Designing a nanobody against a ubiquitin Mut7-C domain-containing protein

The target was a ubiquitin Mut7-C domain-containing protein from a marine sediment metagenome.

Target sequence: MKIKVHLFGKLKELFQEEKSGDSYCIVINAKHQDTIQDVIKKIGISPKEISHAFLNHQYSSLDRKAKDKARLALFGRDMALIYGQYFPKIKD

Starting nanobody, numbered sequentially along the chain: QVQLVESGGGLVQAGGSLRLSCAASGFTYRPLIMAWYRQAPGKEREWVAAIYIVGRRPKYADSVKGRFTISRDNAKNTVYLQMNSLKPEDTAVYYCYVLLTDEYWGQGTQVTVSA

Predicted complex (target, then binder):
Amino acid sequence: MKIKVHLFGKLKELFQEEKSGDSYCIVINAKHQDTIQDVIKKIGISPKEISHAFLNHQYSSLDRKAKDKARLALFGRDMALIYGQYFPKIKD
Amino acid sequence: QVQLVESGGGLVQAGGSLRLSCAASGFTYRPLIMAWYRQAPGKEREWVAAIYIVGRRPKYADSVKGRFTISRDNAKNTVYLQMNSLKPEDTAVYYCYVLLTDEYWGQGTQVTVSA
Repeated sequence: MKIKVHLFGKLKELFQEEKSGDSYCIVINAKHQDTIQDVIKKIGISPKEISHAFLNHQYSSLDRKAKDKARLALFGRDMALIYGQYFPKIKD
Repeated sequence: QVQLVESGGGLVQAGGSLRLSCAASGFTYRPLIMAWYRQAPGKEREWVAAIYIVGRRPKYADSVKGRFTISRDNAKNTVYLQMNSLKPEDTAVYYCYVLLTDEYWGQGTQVTVSA
């Protein structure tokens, strides 16, 4: 299954020479049982580097299962916000 | 067909050095990531180092920072791991990893560090 991964803040600098733009998008294949944590490991990002993750625009824990053709937004620690206070974190 | 061919493993005394190579072929565009993982006996496979398509900001596991250096030759689609100041704890099978849209793994090369 294909997943579109949008990288924000310092995370996008791993893949991009230019500083312009709000995010950087990559497309990767994941297995049916893969979680968000499994996806971030594929792209060489430690869970410690992630402040917030959104799956299809829903604030999500890293143990949530990925979905086919999903949008995964990943925010680095440089973008730590108070999202957890205002958004329920969806778990599997 | 994507192929990864690893070389450079072997037996070395503690404090010594080895240079691993992984030649990647069978694709038409540059990998997003080239990386090294390792697996010691009875342990899970662990990430060691990664270099991204831009090549500016290699990343290292804390246990190898300052001792290991990852580099990439885009003309040859080859990733290297220079391992210095080797310790017995570095003994493992080292695996090459390449991410295009899919993940690809090499067969592994044994590194053994004796006291």

All structures and binding outcomes here were computed, and none was measured.

1. The first mutant combined Y52G and K59R in the binder's CDR2. Y52 had rested against target L14 and F15 and hydrogen-bonded to the backbone of I43 and G44, while K59 had bonded to the G44 backbone and formed a salt bridge with E49. The mutant was predicted to underperform the starting design, which remained the working design. R59 kept the salt bridge and met L14, but G52 only grazed L14. Losing the ring probably hurt, although this pair alone could not establish that.

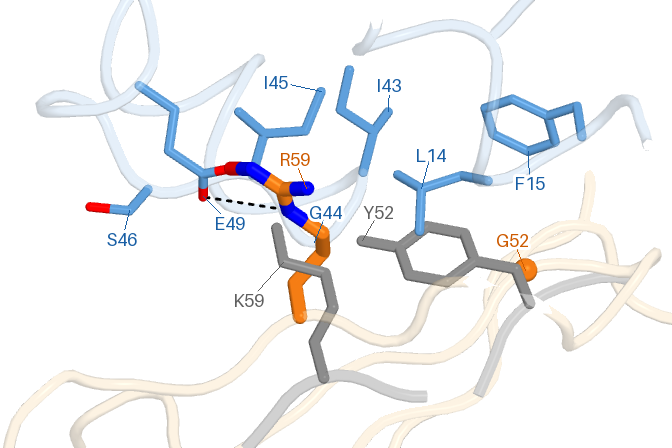
Y52G and K59R near target L14, F15, I43, G44 and E49, with old side chains gray, new ones orange and target residues blue. These views use one predicted model apiece and draw its polar contacts as dashes; a bond that most other predictions lack is treated as absent in the text.

2. Y52V replaced the same tyrosine, together with L99Y in CDR3, where leucine had touched target I43. With these changes, contact with the target was expected to weaken greatly. No reliable bound arrangement emerged, so lost aromatic contact at 52 could not be distinguished from possible crowding at 99.

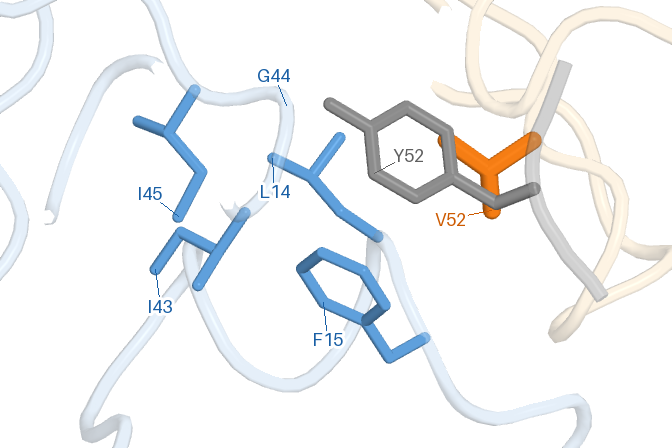
Y52V beside target L14, F15, I43, G44 and I45.

3. T101K altered a CDR3 threonine that lay against target I28 and N29 and shared a backbone hydrogen bond with N29. The modelled complex was about as tight as the working design's, and threonine stayed. Lysine brought a positive charge near target K2, but the backbone bond survived, which may explain the tolerance.

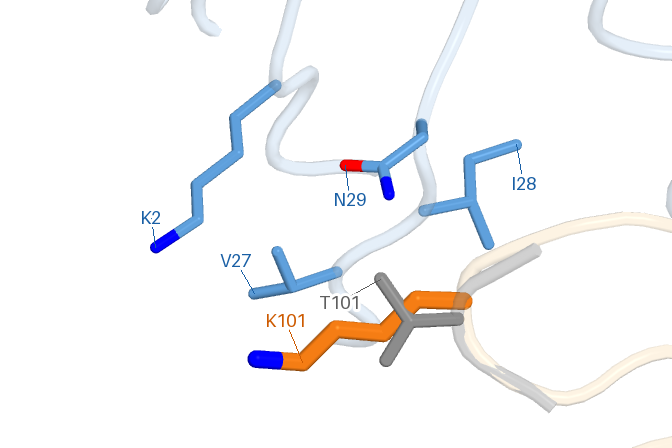
T101K beside target K2, V27, I28 and N29.

4. Y52W enlarged the binder's ring next to target L14, F15, I43 and G44. Computationally, this mutant bound comparably to the working design and was not adopted. Tryptophan still covered L14 and F15 and bonded to the I43 backbone, though the bonds from binder positions 52 and 59 to G44 disappeared. Either large aromatic residue apparently suited this site.

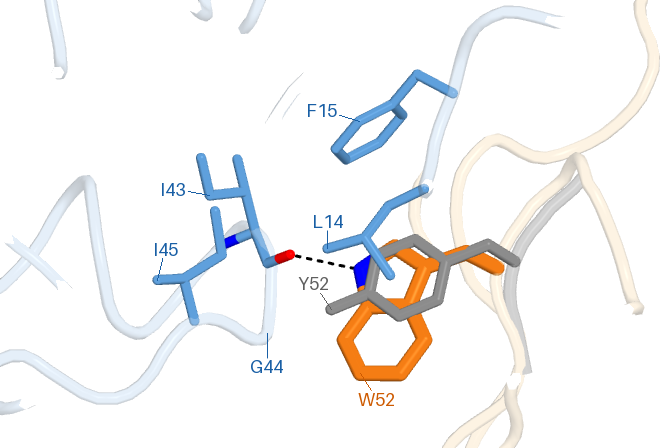
Y52W beside target L14, F15, I43, G44 and I45.

5. L32Y changed a CDR1 leucine that touched I26 on a target strand. The mutant was predicted to outperform the working design and took its place. Tyrosine retained the I26 contact, and binder L99 now also reached target I28. The broader ring may have fitted this hydrophobic surface more closely.

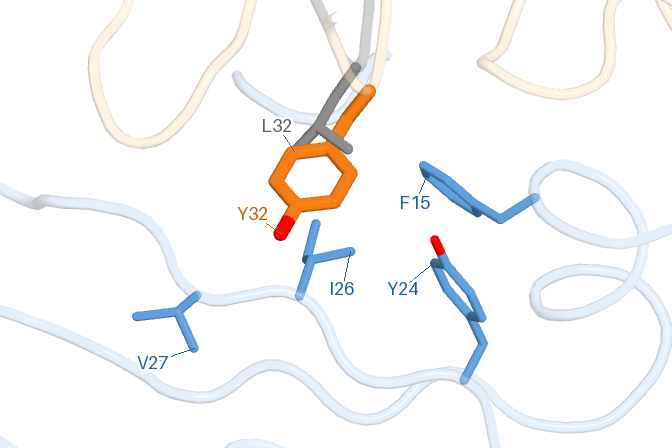
L32Y beside target F15, Y24, I26 and V27.

6. K59Y replaced the lysine that engaged the target's G44 backbone and E49. With this change, binding was expected to weaken, so lysine stayed. Y59 touched only L14, and binder R56 lost its salt bridge to target E17. Binder Y32 gained contacts with target V27 and I28, but these apparently could not offset the lost charge pairing.

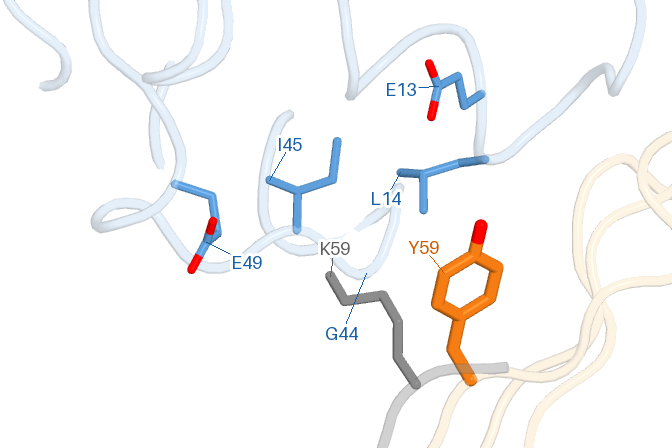
K59Y beside target E13, L14, G44, I45 and E49.

7. G55T added a side chain at a CDR2 position that had no steady contact with the target. The predicted complex was far tighter, and this mutant became the working design. Threonine hydrogen-bonded to the target's L14 backbone and nestled against L14 through E17, while binder I53 and V54 gave up contacts there. Binder Y32 also bonded to the target's V27 backbone and touched I28. Threonine probably succeeded by combining a compact shape with a hydroxyl able to reach the backbone.

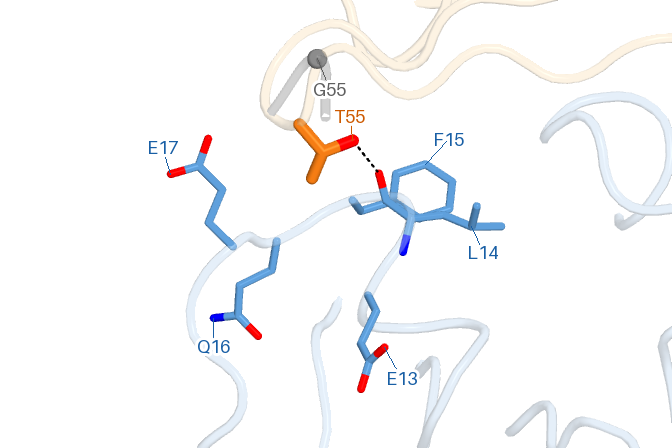
G55T beside target E13 through E17.

8. T101F put a ring in place of the threonine adjoining target I28 and N29. Computationally, it bound about as well as the working design and was set aside. Phenylalanine preserved the backbone bond and additionally reached target K2 and V27, while binder D102 lay less closely against N29. A wider contact area did not by itself bring a predicted gain.

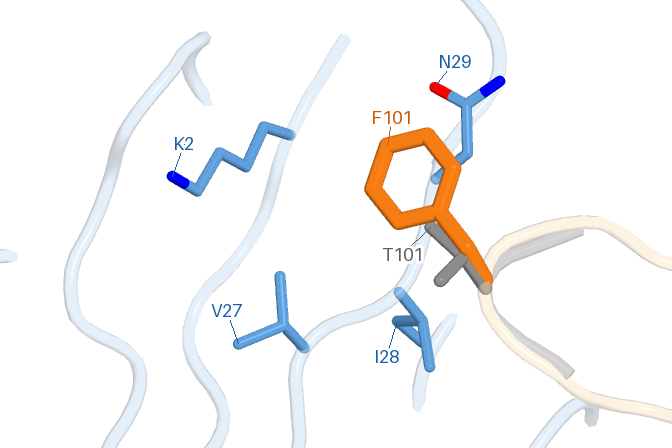
T101F beside target K2, V27, I28 and N29.

9. Y32I and T55M came together. Binder Y32 had by then covered target F15, I26 and I28 and bonded to the V27 backbone, while T55 bonded to the L14 backbone. The mutant was predicted to fall far short of the working design and was dropped. I32 touched only F15, and M55 stayed against L14 through E17 without the hydrogen bond. Removing both hydroxyls was a plausible cause, but each change's share was unresolved.

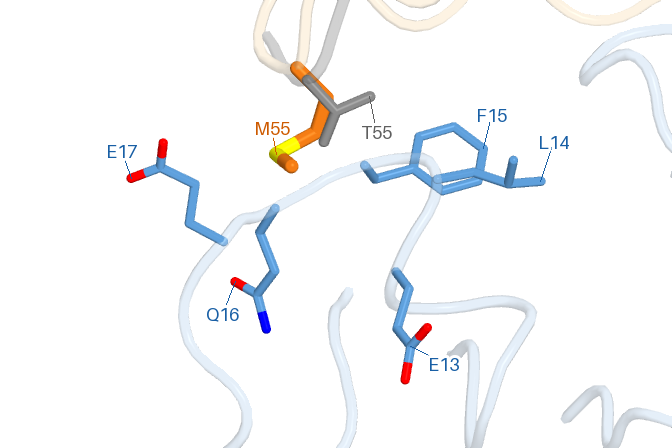
T55M beside target E13 through E17.

10. The next mutant paired I33L in CDR1 with T101F. Binder I33 had touched target F15 and I43, and T101 had adjoined I28 and N29. Binding was expected to strengthen, and both changes entered the working design. L33 retained only I43, while F101 made the same contacts as in mutant 8. Since T101F alone had been neutral, I33L seemed responsible, by itself or in concert with the ring. The contacts did not explain why.

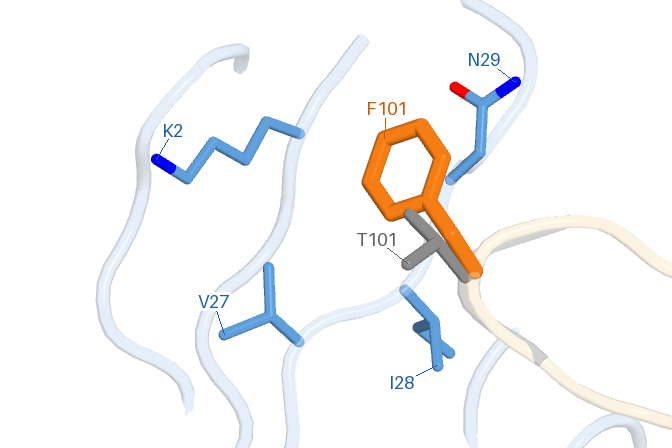
T101F beside target K2, V27, I28 and N29.

11. F101Y added a hydroxyl to the binder's ring lying against target K2 and V27 through N29. The modelled complex was essentially as tight as before, so phenylalanine stayed. The contacts were unchanged, suggesting that the hydroxyl found no useful partner.

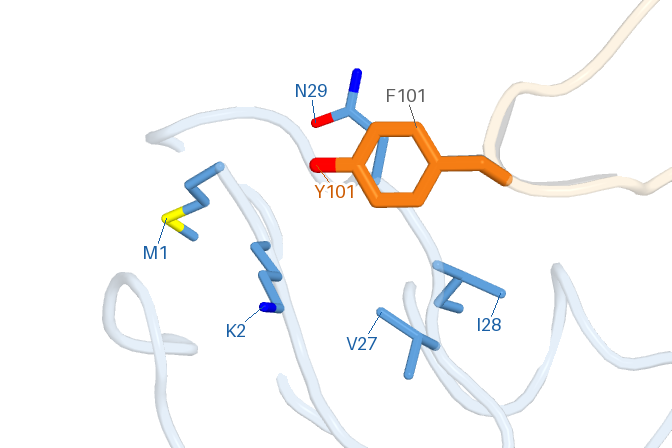
F101Y beside target M1, K2, V27, I28 and N29.

12. T55L replaced the threonine bonded to the target's L14 backbone. Computationally, the mutant bound less well than the working design and was not kept. Leucine still touched F15 through E17 but lost L14 altogether, as did binder R57. This single change supported the inference that position 55 needed a small hydrogen-bonding residue more than hydrophobic bulk.

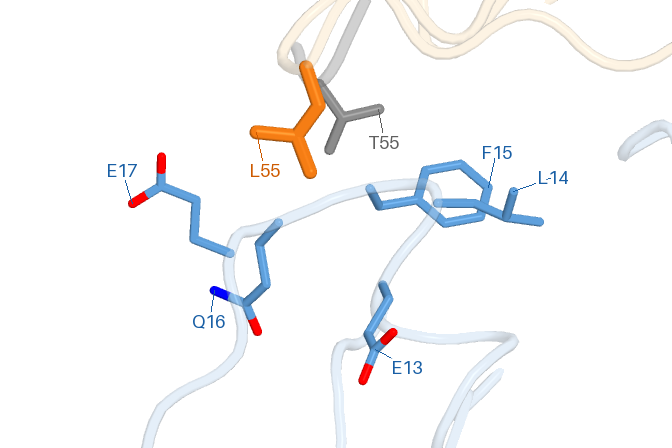
T55L beside target E13 through E17.

13. F101W further enlarged the ring next to target K2 and V27 through N29. The mutant was predicted to match the working design, which stood. Tryptophan kept the same partners, and binder D102 settled against N29 again. Every residue tried at 101 preserved the backbone bond, which probably mattered more than the side chain.

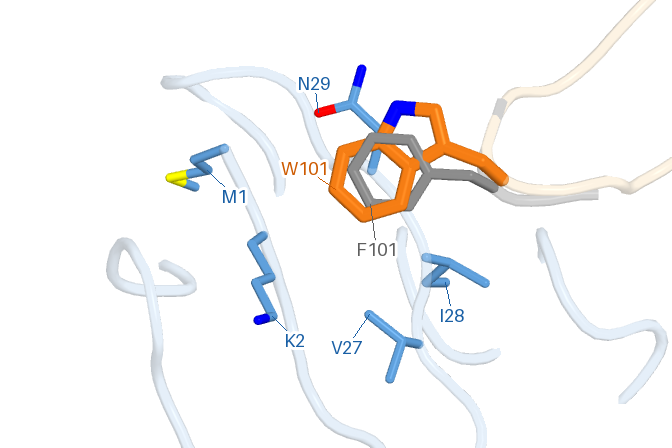
F101W beside target M1, K2, V27, I28 and N29.

14. D102G removed a CDR3 side chain at a position hydrogen-bonded to target N29. With this change, binding was expected to weaken, and aspartate was retained. Glycine scarcely reached N29, and neighbouring F101 lost its packing against target K2, I28 and N29. Aspartate may therefore have steadied the loop as well as supplying a bond.

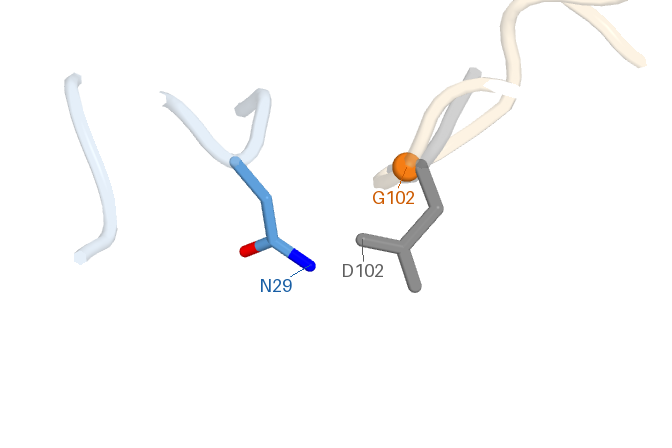
D102G beside target N29.

15. T55S and R57P altered CDR2 together. T55 had bonded to the target's L14 backbone, and R57 had bonded to the E13 backbone while touching E13 and L14. The predicted complex was far looser, and the pair was rejected. The binder had no dependable modelled position on the target. Serine keeps a hydroxyl, whereas proline removes arginine's hydrogen-bond donors and constrains the loop, so R57P was the likelier culprit, though it was never tested alone.

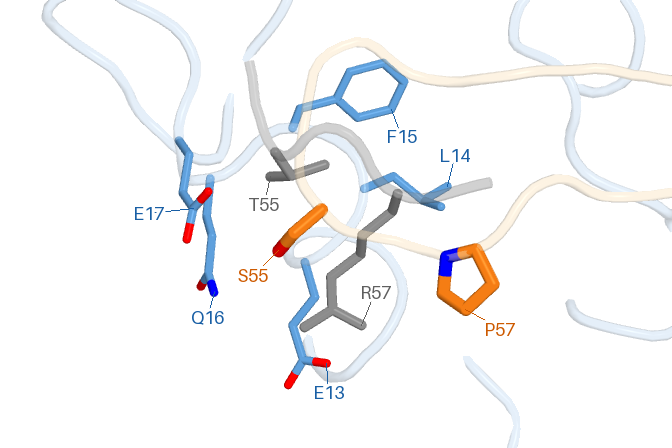
T55S and R57P beside target E13 through E17.

16. K59R was tried alone, replacing the lysine that touched target L14, bonded to the G44 backbone and paired with E49. Computationally, it bound comparably to the working design, and lysine stayed. Arginine lost the G44 bond but kept L14 and the salt bridge. Set beside K59Y, this suggested that positive charge was the important feature. It also pointed to Y52G as the cause of the loss in mutant 1, although the background had since changed.

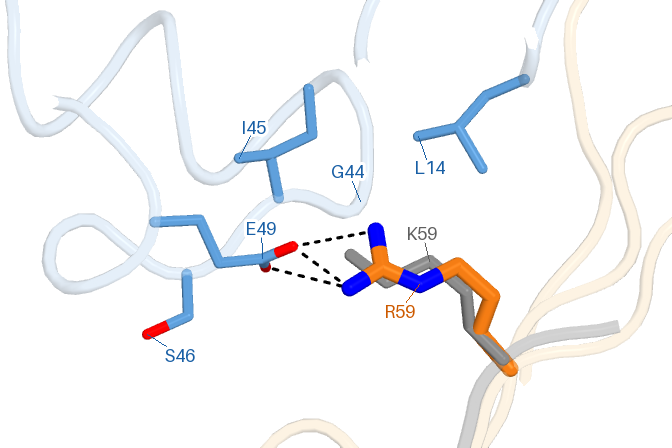
K59R beside target L14, G44, I45, S46 and E49.

The best design overall was mutant 10, carrying L32Y, I33L, G55T and T101F. It had a confidently modelled interface and was predicted to bind far better than the starting nanobody.

Final sequence: QVQLVESGGGLVQAGGSLRLSCAASGFTYRPYLMAWYRQAPGKEREWVAAIYIVTRRPKYADSVKGRFTISRDNAKNTVYLQMNSLKPEDTAVYYCYVLLFDEYWGQGTQVTVSA

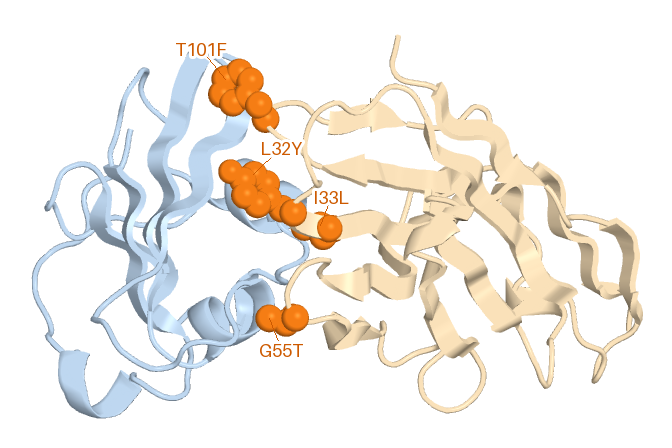
The final complex, with the target pale blue, the binder pale orange and side chains differing from the start as orange spheres.

The predictions favored a binder that covered the target's hydrophobic L14, F15, I26, I28 and I43 while hydrogen-bonding to nearby backbone. On the binder, this meant tyrosine at 32, leucine at 33, a large aromatic at 52 and, most clearly, threonine at 55. They also favored a positive residue at 59 facing target E49, and aspartate at 102 facing N29. Position 101 accepted varied side chains with its backbone bond intact. Binder R57, Y97, L99 and E103 completed the interface, the last pairing with target K42, but none was changed alone.

The predictions argued against bulky hydrophobic residues at 55, loss of charge at 59 and glycine at 102. Small residues at 52, isoleucine at 32, proline at 57 and tyrosine at 99 also warranted caution, though each appeared only alongside another change.